The target is a polyketide cyclase from Pseudonocardiaceae.

Target sequence: MAPYEYEHSETSTAPAAAIWPLWADTARWPEWDAGVRSVAIDGPFTAGTSGTMTMDGMPPIPFTLTEVTEGRSFTDETRLPDAHLRFEHVLTDVDGGTRITYRVTIDGPEGFGEQVTSDTPEAMQALARLAEAETSGASPQAGGSATRNPRRAGSRV

Starting minibinder: MSEKELKARKKEIVKELKEFSEYLDRALAAGENPQRVLNALAKTFLMRIFILEAEDAETLEEYYSMFVRLAEEFLA

Computed backbone of the complex, before any changes:
Amino acid sequence: MAPYEYEHSETSTAPAAAIWPLWADTARWPEWDAGVRSVAIDGPFTAGTSGTMTMDGMPPIPFTLTEVTEGRSFTDETRLPDAHLRFEHVLTDVDGGTRITYRVTIDGPEGFGEQVTSDTPEAMQALARLAEAETSGASPQAGGSATRNPRRAGSRV
Amino acid sequence: MSEKELKARKKEIVKELKEFSEYLDRALAAGENPQRVLNALAKTFLMRIFILEAEDAETLEEYYSMFVRLAEEFLA
Repeated sequence: MAPYEYEHSETSTAPAAAIWPLWADTARWPEWDAGVRSVAIDGPFTAGTSGTMTMDGMPPIPFTLTEVTEGRSFTDETRLPDAHLRFEHVLTDVDGGTRITYRVTIDGPEGFGEQVTSDTPEAMQALARLAEAETSGASPQAGGSATRNPRRAGSRV
Repeated sequence: MSEKELKARKKEIVKELKEFSEYLDRALAAGENPQRVLNALAKTFLMRIFILEAEDAETLEEYYSMFVRLAEEFLA
């Protein structure tokens, strides 16, 4: 089977400088990615650093940062016994803001790629919106707390 | 628990994961909340990997408990 390939982009009015910290400060990931309980890294946000991502109710999933260009892009990879997942994240300056591009390559079982990327547009829209709110100054009182998760407002699946 | 008993327990648990995945496949085909179903399928696949790699009974039963909670929350 050819690898699963996926790409999604969102445009934000926020500059790249406002978006980058939402990736690089890994404690903030749950603020915009509703599927993530925590992200921990074992060093600086640079190529070669390993970490773990924890979804709610799941064991930690390991990853390694394989590329980091500060303020511009990063790639993380996860190697599992029967799947290899690669996630590219890129910021591109555009007129009036930033384009956020997410590229996924998964070498794994049929159907797994669609399963993994099913909530990607929602997470990227939340990222763009959070960065916009922080650059407008309209929501400094809303930011900065990992305990704020609008997706988890008491609903259960 | 012996290595043989651990392997047999893993096989039992993996069968339950397969049955849940088959249920999720049917829910997906029926068009029910596809994003939620796809997310559950991915988590169930990942749990299989953790279960197969567990090195002792305590870890295995902990991972099984996580799967049971995932399935119960999905079905609620």

All structures here are computed models of the binder with its target, so every outcome is a prediction rather than a measurement.

Problem: What does Q35R+E73D do to the starting binder, the initial template?

Solution: It is expected to reduce affinity sharply. Binder Q35, on helix 2, hydrogen-bonds to target E122, while E73, on helix 3, has no stable contact. The mutant cannot be placed reliably on the target, so contacts do not explain the loss. The template stays.

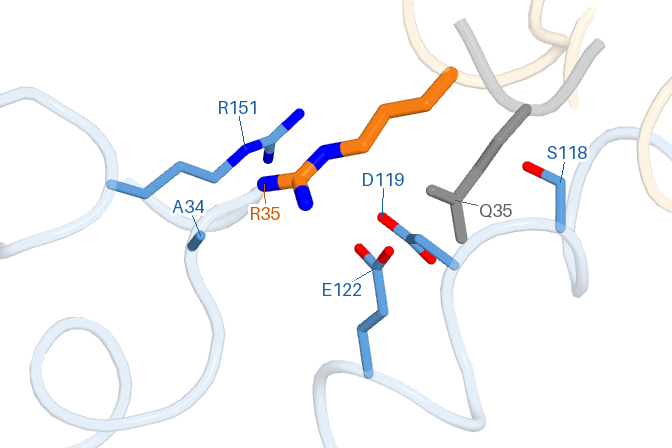
Q35R is overlaid on the earlier pose near target D119 and E122, with the old side chain gray, the new one orange and target residues blue. Throughout, dashed lines are the polar contacts of just the one model drawn; some don't hold up in repeat predictions, and the text doesn't count them.

Problem: How does L38Y+Y63N compare with the template?

Solution: A large drop in affinity is expected, and neither change is kept. Binder L38 rests against target Q115 and S118, and Y63, on helix 3, against target P59. Losing an aromatic ring beside proline could be costly, but the mutant's placement is too uncertain to tell.

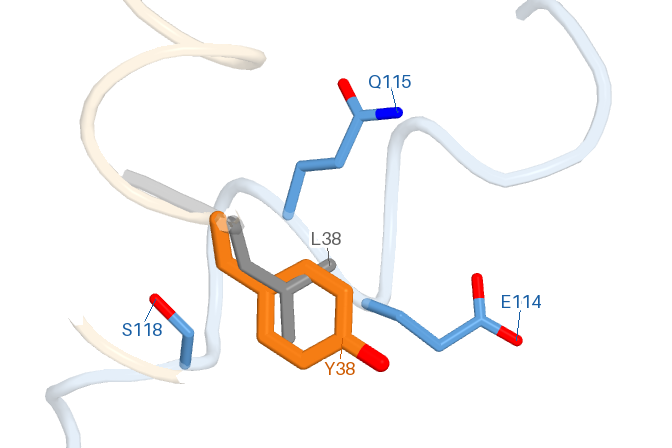
L38Y is overlaid on the earlier pose beside target E114, Q115 and S118.

Problem: What follows from L41G+L46P in helix 2?

Solution: This pair is expected to reduce affinity greatly and is discarded. The leucines touch target Q115 and M58, respectively, whereas the mutant has no dependable binding position. Glycine and proline both tend to destabilize helices, so the main binding helix may be disrupted.

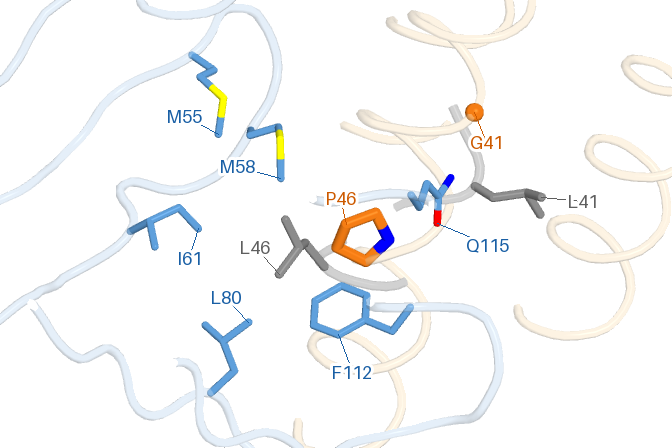
L41G+L46P is shown with target M58, F112 and Q115.

Problem: How does Q35R+F45Y fare?

Solution: It is expected to enhance affinity and becomes the template. Binder R35 turns the hydrogen bond with target E122 into a salt bridge. Y45, also on helix 2, keeps the ring's contacts with target P109 and F112 and adds a hydrogen bond to D82. Either change could help, and Q35R is evidently tolerated in this pairing, unlike with E73D.

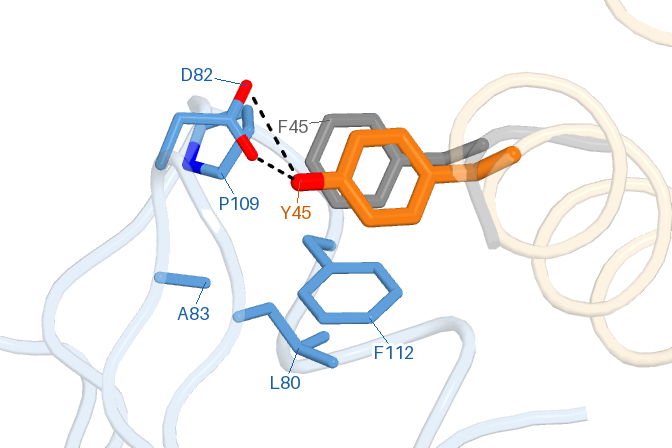
F45Y appears among target D82, P109 and F112.

Problem: What is the effect of L38F+L41Q?

Solution: Enhanced affinity is expected, and both changes join the template. Binder F38 lies against target Q115 and S118 as leucine does, but offers a broader surface. Q41 stays against target Q115 and adds a hydrogen bond, plausibly suiting this polar patch. Binder A42 also gains contact with target A153.

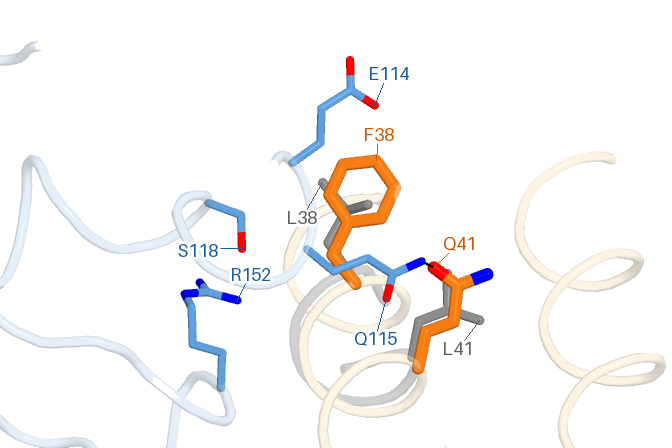
L38F+L41Q faces target E114, Q115 and S118.

Problem: What happens with F38L+K43E?

Solution: Expected affinity falls steeply, so the template stands. Binder L38 loses the ring's contacts, and E43, on helix 2, only grazes target M58, where lysine rests. The salt bridge from R35 to target E122 and the contacts from Q41 to target Q115 also vanish. A negative charge near target D56 may be unfavorable, though neither change is isolated.

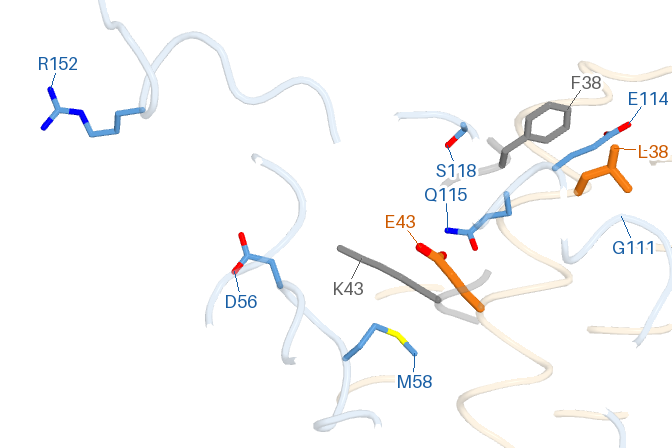
F38L+K43E is shown with target D56, M58, G111 and Q115.

Problem: Where does F38A+K43Q+L46I leave the binder?

Solution: The mutant is expected to reduce affinity substantially and is dropped. Binder A38 reaches target Q115 but no longer S118, and binder Q41 loses its hydrogen bond. Q43 still meets target M58, while I46 trades target A153 for M58, I61 and F112. These new hydrophobic contacts apparently cannot offset the cost, which may include the lost ring or positive charge.

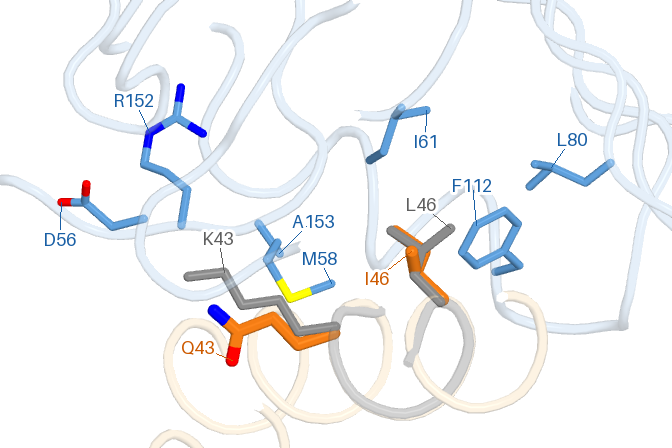
K43Q+L46I sits near target M58, I61 and F112.

Problem: What do two lysines, F38K+Y45K, do?

Solution: They are expected to reduce affinity and are not retained. Binder K38 still touches target Q115 and S118. K45 gives up target D82 and P109, hydrogen-bonding instead to Q115 and the E110 backbone. Flexible, charged chains may be poor substitutes for aromatic surfaces, even with new hydrogen bonds.

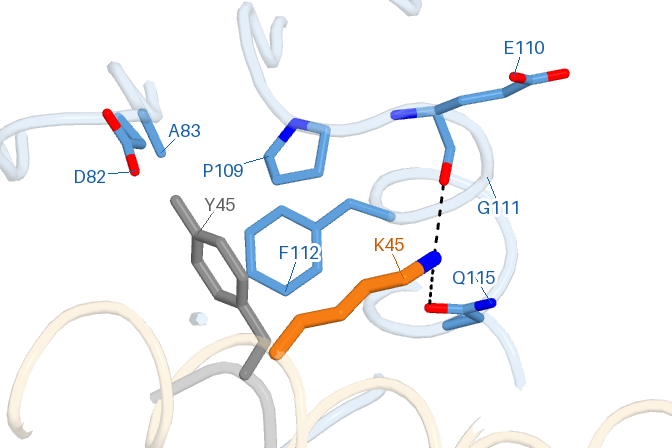
Y45K is drawn with target D82, E110, F112 and Q115.

Problem: How does the binder respond to A42W+E53M+M66Q?

Solution: Its affinity is expected to fall, and the template is unchanged. On helix 2, W42 spreads across target M55, F112, Q115 and V116, while M53 finds no steady partner. On helix 3, Q66 keeps target P59 but loses M58. Binder Y45 shifts from target P109 to L80, suggesting that tryptophan's bulk may disturb its neighbors.

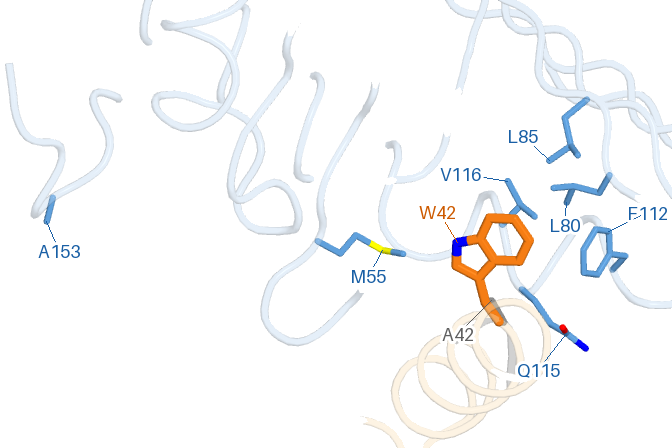
A42W lies among target M55, F112, Q115 and V116.

Problem: What comes of N39K+A40M+A42Q in helix 2?

Solution: These changes are expected to enhance affinity, and all enter the template. Binder position 39 leaves target R151 and R152 to form a salt bridge with D119 and a hydrogen bond to the V116 backbone. Binder Q42 meets target M55 and V116 and makes a backbone hydrogen bond with Q115. Binder M40 has no stable contact, while L70 gains target G57 and M58. The gains seem to outweigh losing a salt bridge from R35 to target D119 and the hydrogen bond from Q41 to target Q115.

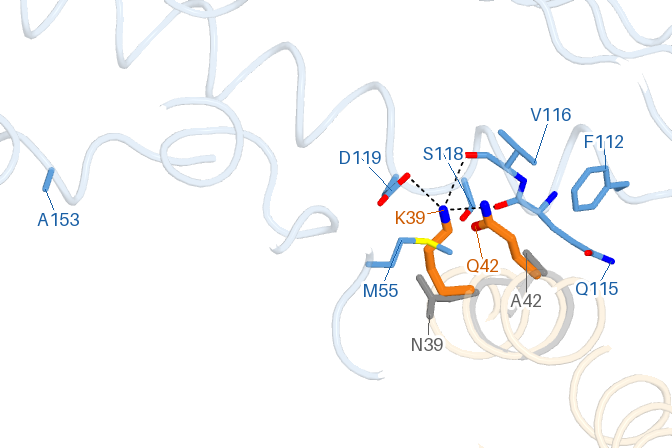
N39K+A42Q is shown beside target M55, Q115, V116 and D119.

Problem: How does F38K+Q41F+L70S compare with this template?

Solution: Much lower affinity is expected, so it is set aside. Binder K38 keeps target S118 but loses E114 and Q115, although binder F41 still touches the latter. On helix 3, S70 merely brushes target G57, where leucine covers G57 and M58. Thinner packing from both helices may explain the drop.

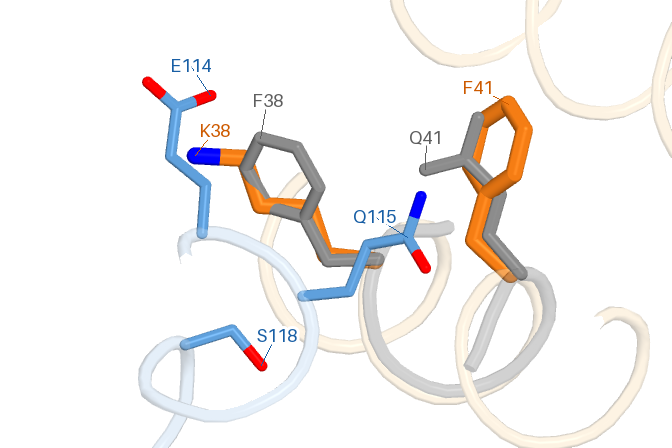
F38K+Q41F appears against target E114, Q115 and S118.

Problem: What results from R35Q+F38V+M47H?

Solution: The combination is expected to reduce affinity and is not adopted. Binder Q35 replaces the salt bridge to target E122 with a hydrogen bond to the S118 backbone, and the binder's smaller V38 misses target E114. H47, on helix 2, hydrogen-bonds to the backbone of target G57 but loses P59. Binder L70 also disengages. The new bonds may not repay the lost charge pairing and packing.

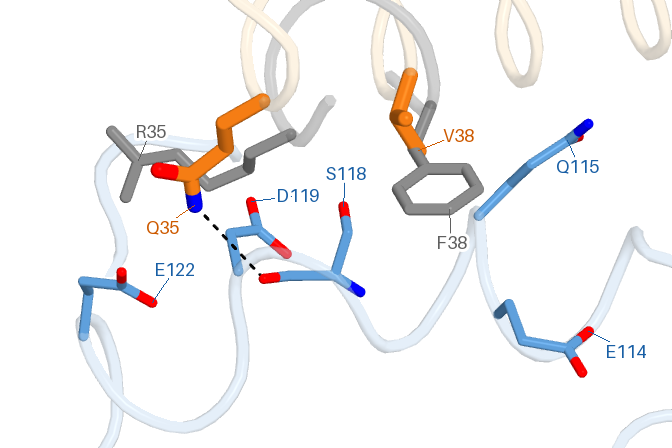
R35Q+F38V is drawn with target E114, S118 and E122.

Problem: What difference does F38L+Y45F+E53M make?

Solution: Expected affinity is about the same, and the template remains. Binder L38 and F45 preserve their predecessors' contacts, and M53 settles against target P81. In this template Y45 has no hydrogen bond to target D82, which may make its hydroxyl dispensable. Tolerance of F38L here also casts suspicion on K43E in the earlier pair, although the templates differ.

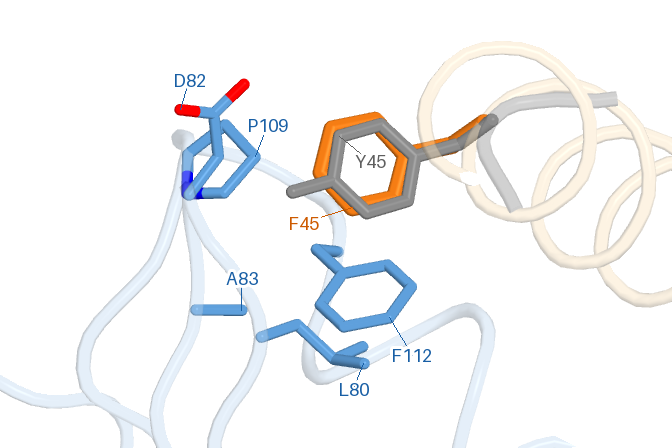
Y45F sits beside target D82, P109 and F112.

Problem: What does K39L+L46H do at the interface?

Solution: It is expected to reduce affinity severely and is discarded. Binder L39 cannot form lysine's salt bridge to target D119 or its hydrogen bond to V116. Binder L46 lightly touches a hydrophobic patch, where H46 now presses against target M55 and I61. Both the missing charge and a polar ring in nonpolar surroundings could contribute.

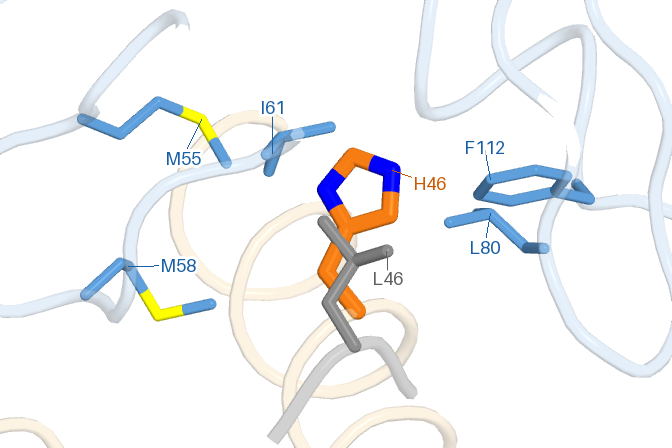
L46H is surrounded by target M55, M58, I61, L80 and F112.

Problem: How does F38H+Q41L turn out?

Solution: Affinity is expected to hold steady, leaving the template in place. Binder H38 retains target E114, Q115 and S118, and L41 still meets target Q115. With the Q41 hydrogen bond already absent, preserving contact may matter more here than exact chemistry.

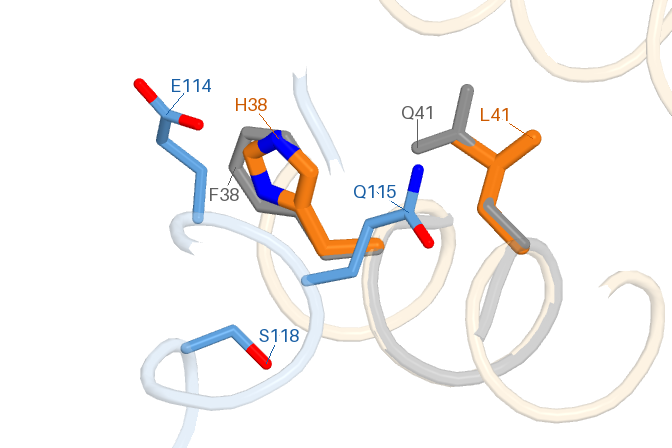
F38H+Q41L faces target E114, Q115 and S118.

Problem: What is the outcome of I49V+F50L in helix 2?

Solution: No appreciable shift in affinity is expected, and the template is kept. Binder V49 loses target L80 but holds P81, while binder L50 loses target P60 but holds P59 and I61. Smaller hydrophobic side chains appear sufficient here.

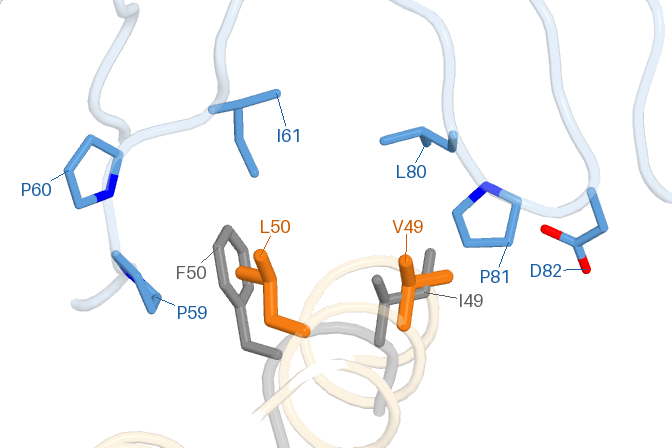
I49V+F50L is shown with target P59, P60, I61, L80 and P81.

The best design carries Q35R+L38F+N39K+A40M+L41Q+A42Q+F45Y. Its interface is modeled with confidence, and together the changes are expected to enhance affinity greatly over the start.

Final sequence: MSEKELKARKKEIVKELKEFSEYLDRALAAGENPRRVFKMQQKTYLMRIFILEAEDAETLEEYYSMFVRLAEEFLA

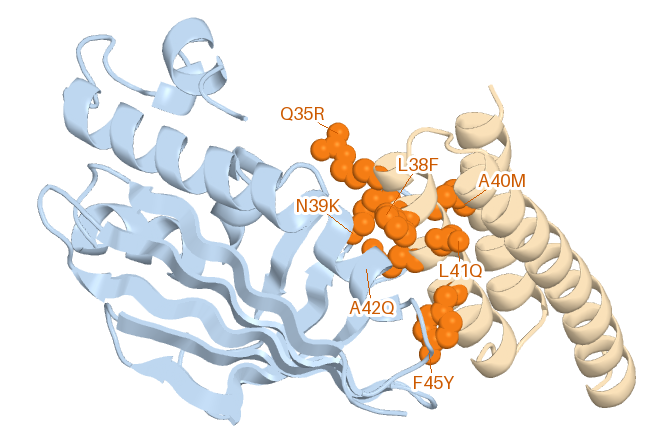
The final complex shows the target in pale blue and the binder in pale orange, with side chains that differ from the start as orange spheres.

The predictions favor a binder whose helix 2 combines positive charge with hydrophobic packing, though every change comes in a group and individual roles are inferred. Binder R35 and K39 pair with target E122 and D119, and binder K43 reaches target M55, M58 and the D56 backbone. Position 38 suits a side chain that covers target E114, Q115 and S118, as phenylalanine, leucine and histidine can. Binder position 41 accepts glutamine or leucine, 42 suits glutamine, and 45 favors an aromatic ring against target P109 and F112.

Binder M47, F50, Y63, M66 and L70 supply largely nonpolar cover for the target stretch from G57 to I61, and binder I49 does so for target L80 and P81, with some room to shrink at 49 and 50. The predictions argue against glycine or proline within the binding helix, loss of positive charge at 35, 39 or 43, and lysine or small residues at 38. Lysine at 45, tryptophan at 42, histidine at 46 and small polar residues at the helix 3 contacts likewise appear only in mutants with lower predicted affinity.